Editing a minibinder against a bacterial DUF3224 protein

The target was a bacterial DUF3224 domain-containing protein.

Target sequence: MSQQHVAGPFDVTVTPQGQPEVRDGVTTGRMAIDKRYHGELEGTGVGEMLSAMTTTEGSAGYVAIERVSGTLQGKRGSFVVQHSGTMARGAQALSITVVPDSGTGELAGIAGTMHIRIEERKHFYEFDFILPQA

Starting binder sequence: DDLDDFFSEEEFEGLEMFMDMMKAQLKQLRSLEKEGLLNPKEKKIFRKQVRFFKKAYEKRKKKNR

Backbone model:
Amino acid sequence: MSQQHVAGPFDVTVTPQGQPEVRDGVTTGRMAIDKRYHGELEGTGVGEMLSAMTTTEGSAGYVAIERVSGTLQGKRGSFVVQHSGTMARGAQALSITVVPDSGTGELAGIAGTMHIRIEERKHFYEFDFILPQA
Amino acid sequence: DDLDDFFSEEEFEGLEMFMDMMKAQLKQLRSLEKEGLLNPKEKKIFRKQVRFFKKAYEKRKKKNR
């Protein structure tokens, strides 16, 4: 199996859902994620986020589930990624990985990881993936 | 009020995922504050969080130039 790599820009909107809870100095909430991917990964990302924000400067965390639908290098289908992100006094760690066996259509069997890069106020994805029948 | 002006600035162009998340959550809390739905303890916490966010925002704004 060989790992492949694609990168490109994406747009993202994060929208609160429901009411936040403030308890013992921590605010928790639910958010909707809406992304538009461009380039060799072309399509939409739709997801839900659970977040926590603290009173310590630069400390927060989130988890999310996001369904990506569209085409990847011309192959049509969908897959789900899971996010786990932390910020500890400004230091970020973010993991975005494909949920096992979540691929559909021509993306069945996809596995991989995604990274986000910010450059000149734009969001860019970097997606490393393996397709068994690529 | 200054908070409304700050949160309406379109210069909040998606600097980082965490900044987008923090902005959205703080805007939501601001709405609750304006409707009188935060008790005094919650209001104090909210204002502290805004102070941290503004500081982080200015720091990242300089790095993205």

Every structure and outcome here came from computational prediction rather than measurement.

The first variant, Phe18 to Met with Gln25 to Asp in the binder's second helix, was predicted to bind comparably to the starting design. Neither design could be placed reliably on the target, leaving no contacts to compare. The start remained the reference, meaning the best design so far, on which each new variant was built.

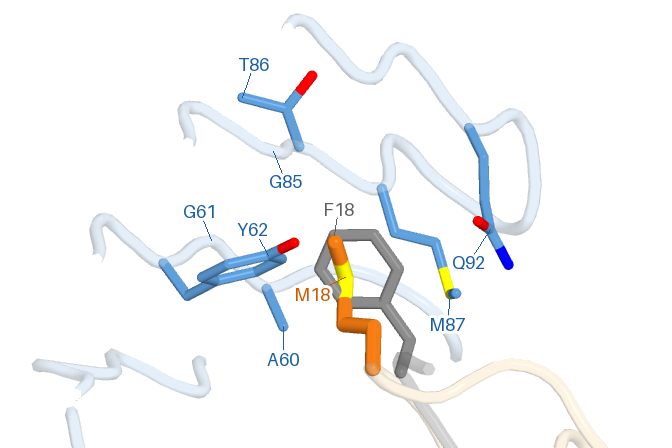
Binder Phe18 to Met, with the old side chain gray, the new one orange, and target residues including Tyr62 and Met87 blue. Throughout, dashed lines are the polar contacts of just the one model drawn; only those that persist from model to model count as bonds in the text.

Met21 to Ile, also in the second helix, made the binder no better or worse in predicted binding. Its position on the target stayed uncertain with this branched side chain, and the edit was dropped.

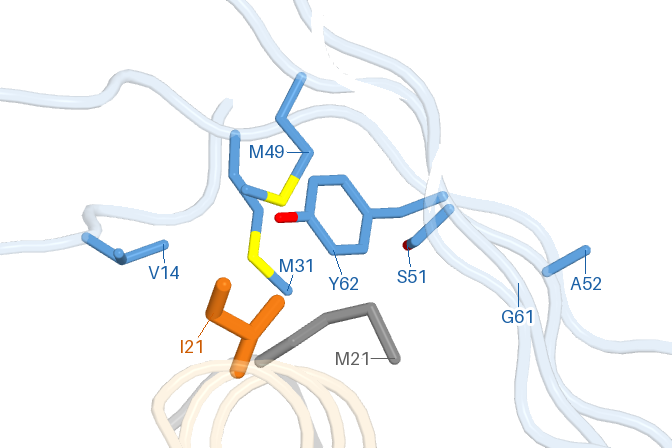
Binder Met21 to Ile beside target Met49, Ser51 and Tyr62.

For Leu26 to Ile with Ile45 to Val, predicted binding held about steady. The model did now place binder Ile26 against target Met53, and Val45, in the binder's third helix, against target Val22 and Gly25. These plausible nonpolar contacts brought no clear advantage, and the reference stood.

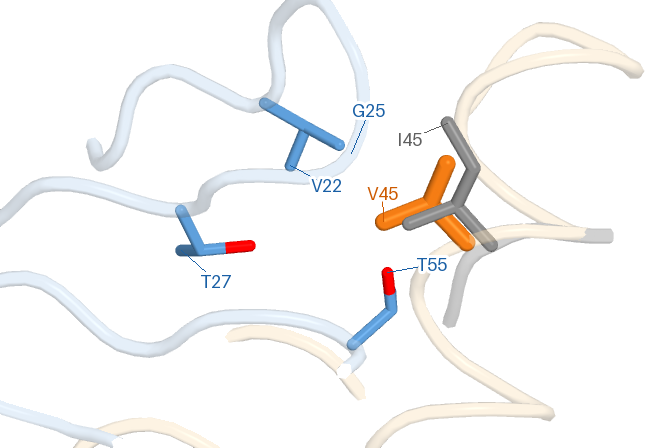
Binder Ile45 to Val beside target Val22 and Gly25.

Under Phe18 to Tyr and Phe52 to Trp, computed affinity hardly moved. Binder Tyr18 lay against a target strand surface including Tyr62, Gly85 and Met87, and hydrogen bonded to the backbone of target Thr86 and Ala93. Trp52, in the binder's third helix, met target Met53, Glu57 and Gly58 and bonded to the Thr54 backbone. Despite these hydrogen bonds, neither edit was kept.

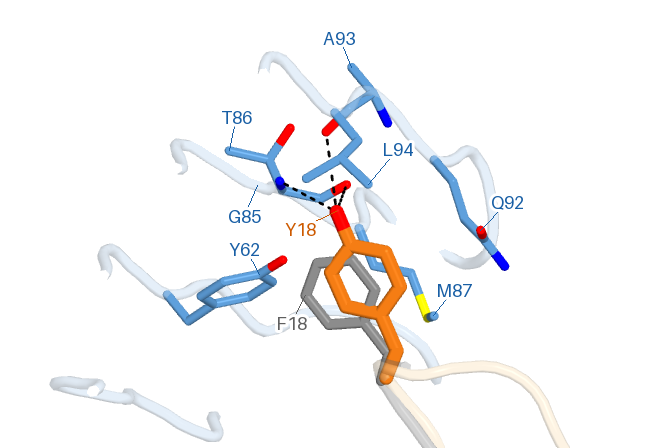
Binder Phe18 to Tyr beside target Tyr62, Thr86, Met87 and Ala93.

The binder with Gly14 to Thr and Phe18 to Trp was a comparable predicted hit to the reference. Its Trp18 covered target Ala60 through Tyr62 and Gly85 through Met87, while its loop residue Thr14 found no consistent partner. The target apparently had room for a larger ring, but the reference stayed unchanged.

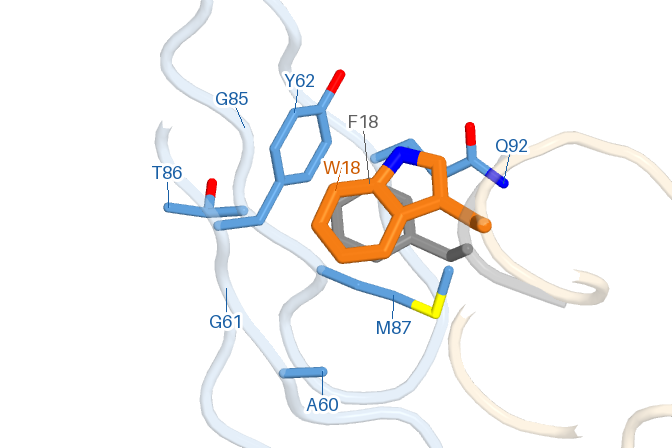
Binder Phe18 to Trp beside target Gly61, Tyr62, Gly85 and Met87.

Lys55 to Gln with Lys59 to Ser made little difference to modelled binding. The edits removed positive charge from the binder's third helix, where Gln55 only grazed target Glu57 and Ser59 made no lasting contact. Both were set aside.

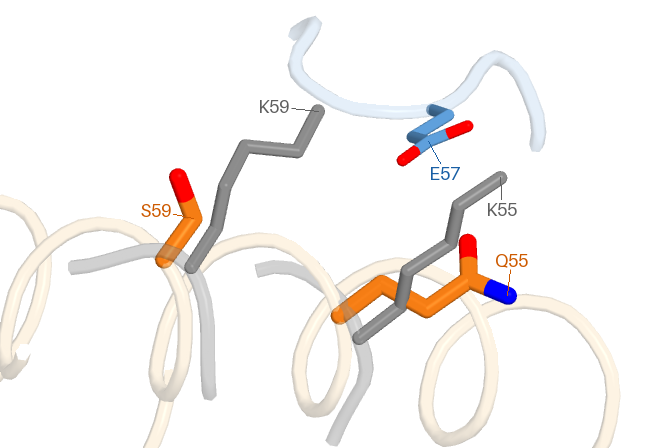
Binder Lys55 to Gln and Lys59 to Ser with target Glu57.

With Glu13 to Asp and Ile45 to Thr, predicted binding improved, and this variant became the reference. Where the start had no reliable placement, binder Thr45 rested on target Val22 and Gly25, and Asp13 in the binder's loop brushed target Arg121. Valine at binder position 45 had reached the same partners without a gain, so the contacts did not explain the result, and neither edit could be credited alone.

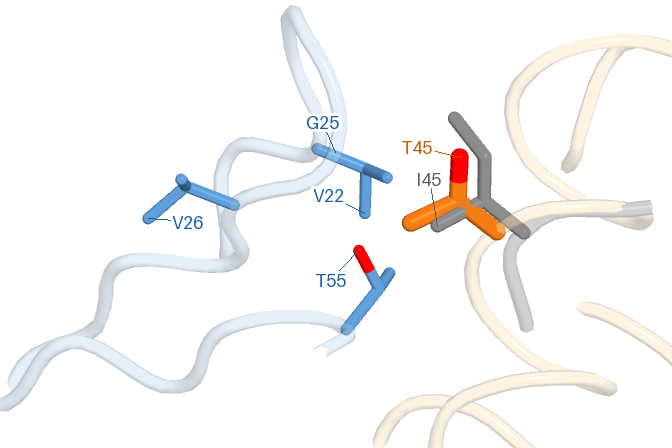
Binder Ile45 to Thr beside target Val22, Gly25 and Thr55.

Under Gln28 to Leu and Gln49 to Asp, predicted affinity fell sharply. In the reference, binder Gln28 lay against target Pro16 and Pro20 and hydrogen bonded to the Gly18 backbone. Binder Gln49, in the third helix, bonded to target Thr27 and the backbone of Met53 and Thr54. The variant had no dependable placement, perhaps because neither leucine nor charged aspartate could donate side-chain hydrogen bonds as glutamine could.

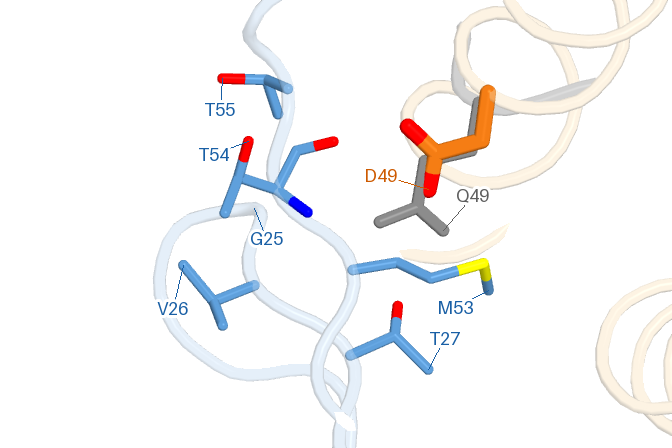
Binder Gln49 to Asp beside target Thr27, Met53 and Thr54.

The binder with Met21 to Phe was a stronger predicted hit and became the reference. Its Met21 had touched target Val14, Met49 and Tyr62; the ring gave up Val14 and added Ser51 and Gly61. A flat, rigid side chain probably fitted this strand surface better. Among other shifts, binder Lys55 gained a salt bridge to target Glu57, binder Phe18 traded target Ala60 for Gln92, and binder Glu16 left target Ile118.

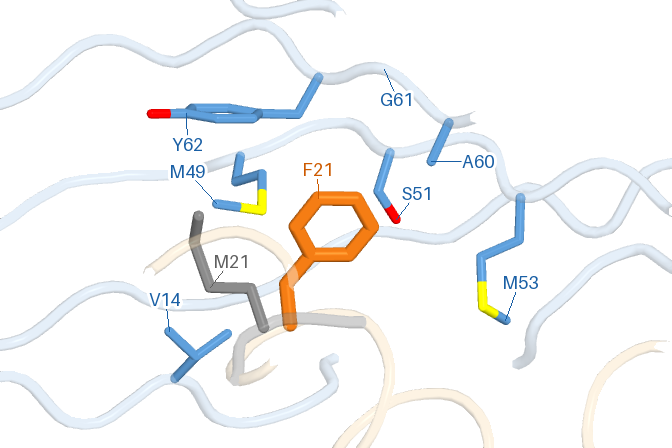
Binder Met21 to Phe beside target Met49, Ser51, Gly61 and Tyr62.

Gln25 to Met made the design bind worse in the prediction and was discarded. Methionine kept the glutamine's contacts with target Thr27, Met31 and Met53 and added Thr28, but lost the hydrogen bond to Ser51. Binder Phe21 also lost touch with that serine. A polar amide seemed to suit this spot despite the nearby methionines.

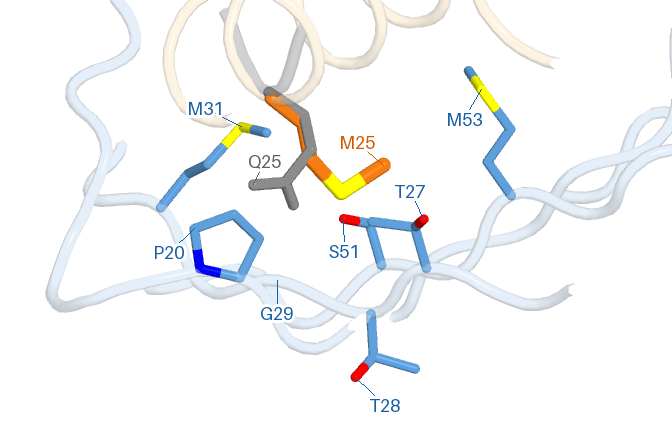
Binder Gln25 to Met beside target Thr27, Met31, Ser51 and Met53.

For Ala24 to Met with Leu32 to Val, both in the second helix, expected binding deteriorated greatly. Binder position 24 still touched only target Pro16, while position 32 lost target Pro20 and merely skimmed Gln19. The salt bridge to target Glu57 also disappeared. Crowding by methionine or the shorter reach of valine could have been responsible, and neither edit was kept.

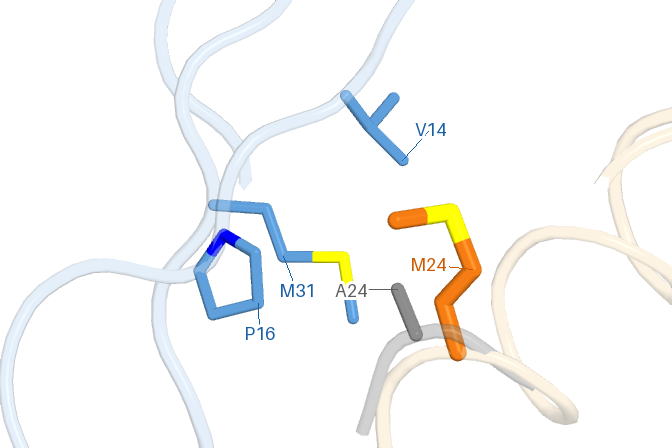
Binder Ala24 to Met beside target Val14, Pro16 and Met31.

Under Gln28 to Met and Thr45 to Ser, computed affinity dropped steeply, and the reference stood. The binder could no longer be positioned with confidence. Methionine could not replace the glutamine's bond to the target Gly18 backbone, and serine lacked a methyl group that may have helped threonine sit against target Val22 and Gly25. Either loss might have mattered.

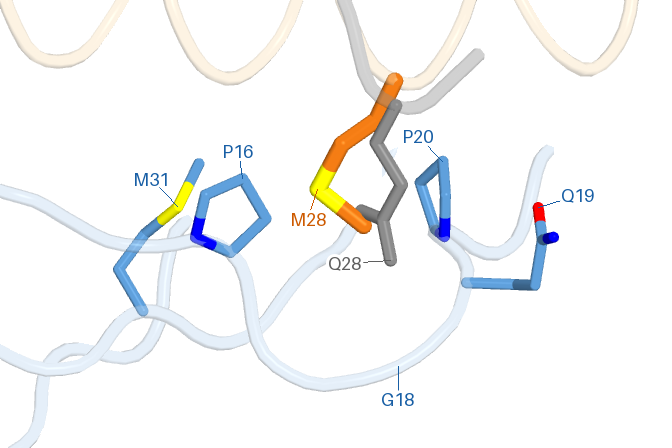
Binder Gln28 to Met beside target Pro16, Gly18 and Pro20.

The binder with Gly14 to Thr and Met17 to Pro was predicted to bind more strongly and became the reference. Its position 17, at the start of the second helix, moved from target Val12 to Ile116, while position 14 still made only glancing contacts. Binder Glu16 regained target Ile118, and binder Ala24 reached target Val14. Proline often suits a helix's first turn and may have steadied this one. Thr14 had appeared earlier without a gain, but in a different background, so the credit could not be divided.

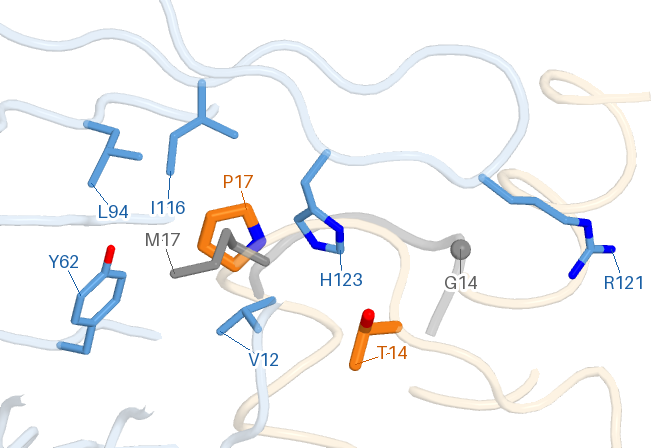
Binder Met17 to Pro and Gly14 to Thr beside target Val12, Ile116, Arg121 and His123.

Gln25 to Phe with Gln49 to His made modelled binding far worse, and both were dropped. In the reference, binder Gln25 lay against target Thr27, Met31 and Met53, though no longer bonded to Ser51, and binder Gln49 retained its hydrogen bonds. The variant had no trustworthy placement. The rings may have been too bulky or rigid to stand in for flexible glutamines.

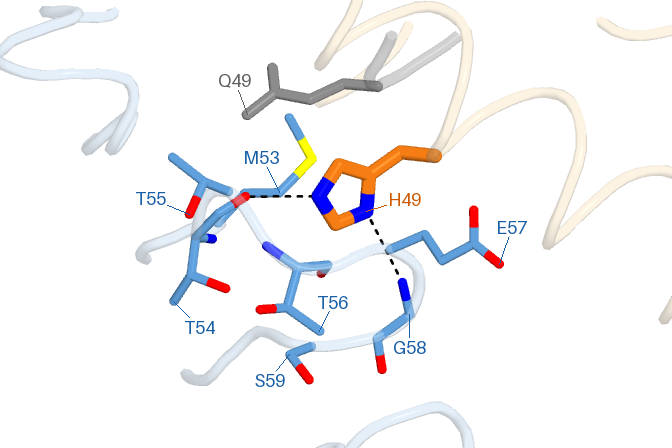
Binder Gln49 to His beside target Met53, Thr54 and Thr55.

For Gln28 to Ala alone, predicted binding deteriorated severely, and the binder's placement again became uncertain. Alanine offered little reach toward target Pro16 and Pro20 and no side-chain donor for the Gly18 backbone. This variant isolated the importance of binder Gln28, which was retained. The earlier losses with leucine and methionine, though involving other edits, were consistent with a need for its amide.

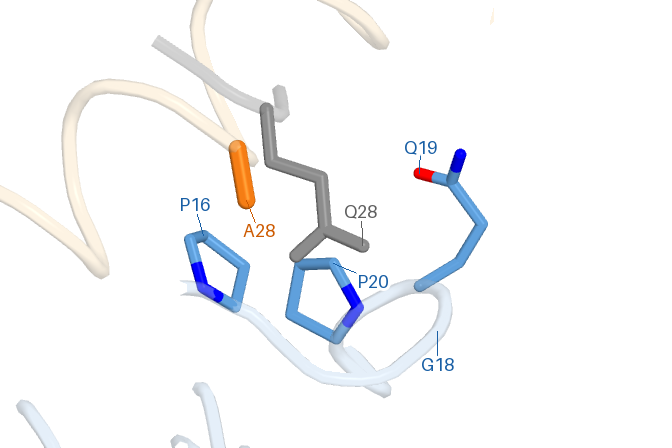
Binder Gln28 to Ala beside target Pro16, Gly18 and Pro20.

Under Glu16 to Asp and Phe52 to Asn, predicted affinity moved upward, and both edits entered the reference. Binder Asp16 kept the hydrogen bond to target Gln92 but let go of Ile118. Binder Phe52 had lain across target Thr55, Thr56 and Glu57, whereas asparagine bonded to the Thr55 backbone and still touched Glu57. Binder Lys59 also gained a salt bridge to that glutamate. A small amide plausibly suited this polar loop, although the edits were not tested separately.

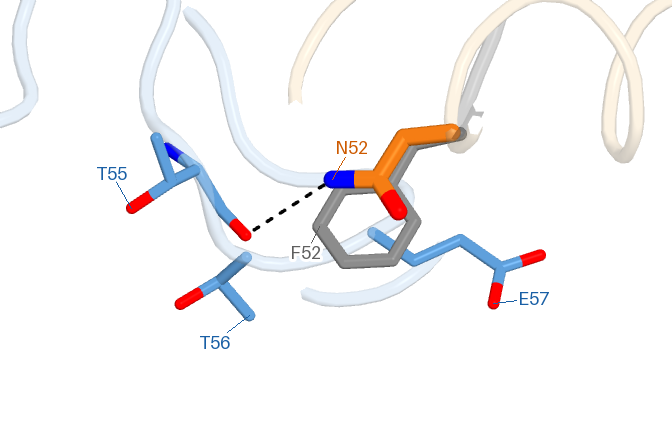
Binder Phe52 to Asn beside target Thr55, Thr56 and Glu57.

That variant was the best overall, with a confidently modelled interface and far better predicted binding than the start. It carried Glu13 to Asp, Gly14 to Thr, Glu16 to Asp, Met17 to Pro, Met21 to Phe, Ile45 to Thr and Phe52 to Asn.

Final binder sequence: DDLDDFFSEEEFDTLDPFMDFMKAQLKQLRSLEKEGLLNPKEKKTFRKQVRNFKKAYEKRKKKNR

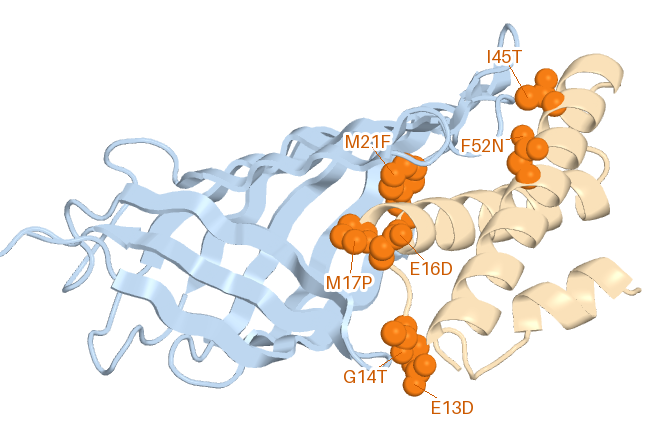
The whole final complex, with the target pale blue, the binder pale orange, and side chains that differ from the start as orange spheres.

The predictions favored a binder that laid aromatic and nonpolar side chains across the target's strands. Binder Phe18 and Phe21 shared target Tyr62, with the benefit of Phe21 shown by a single edit, while binder Met22 and Leu26 covered target Met53. Glutamines supplied the polar anchors: binder Gln28 at the target Gly18 backbone, binder Gln25 beside target Thr27 and Met31, and, on evidence from paired edits only, binder Gln49 at target Thr27, Met53 and Thr54.

Around this core, the favored binder had Pro17 opening its second helix, small polar residues at positions 14, 16, 45 and 52, and lysines near target Glu57, though none of these was tested alone. The predictions argued most clearly against nonpolar replacements for binder Gln25 or Gln28. More tentatively, they argued against aspartate or histidine at binder position 49, and against enlarging binder Ala24 while shortening Leu32.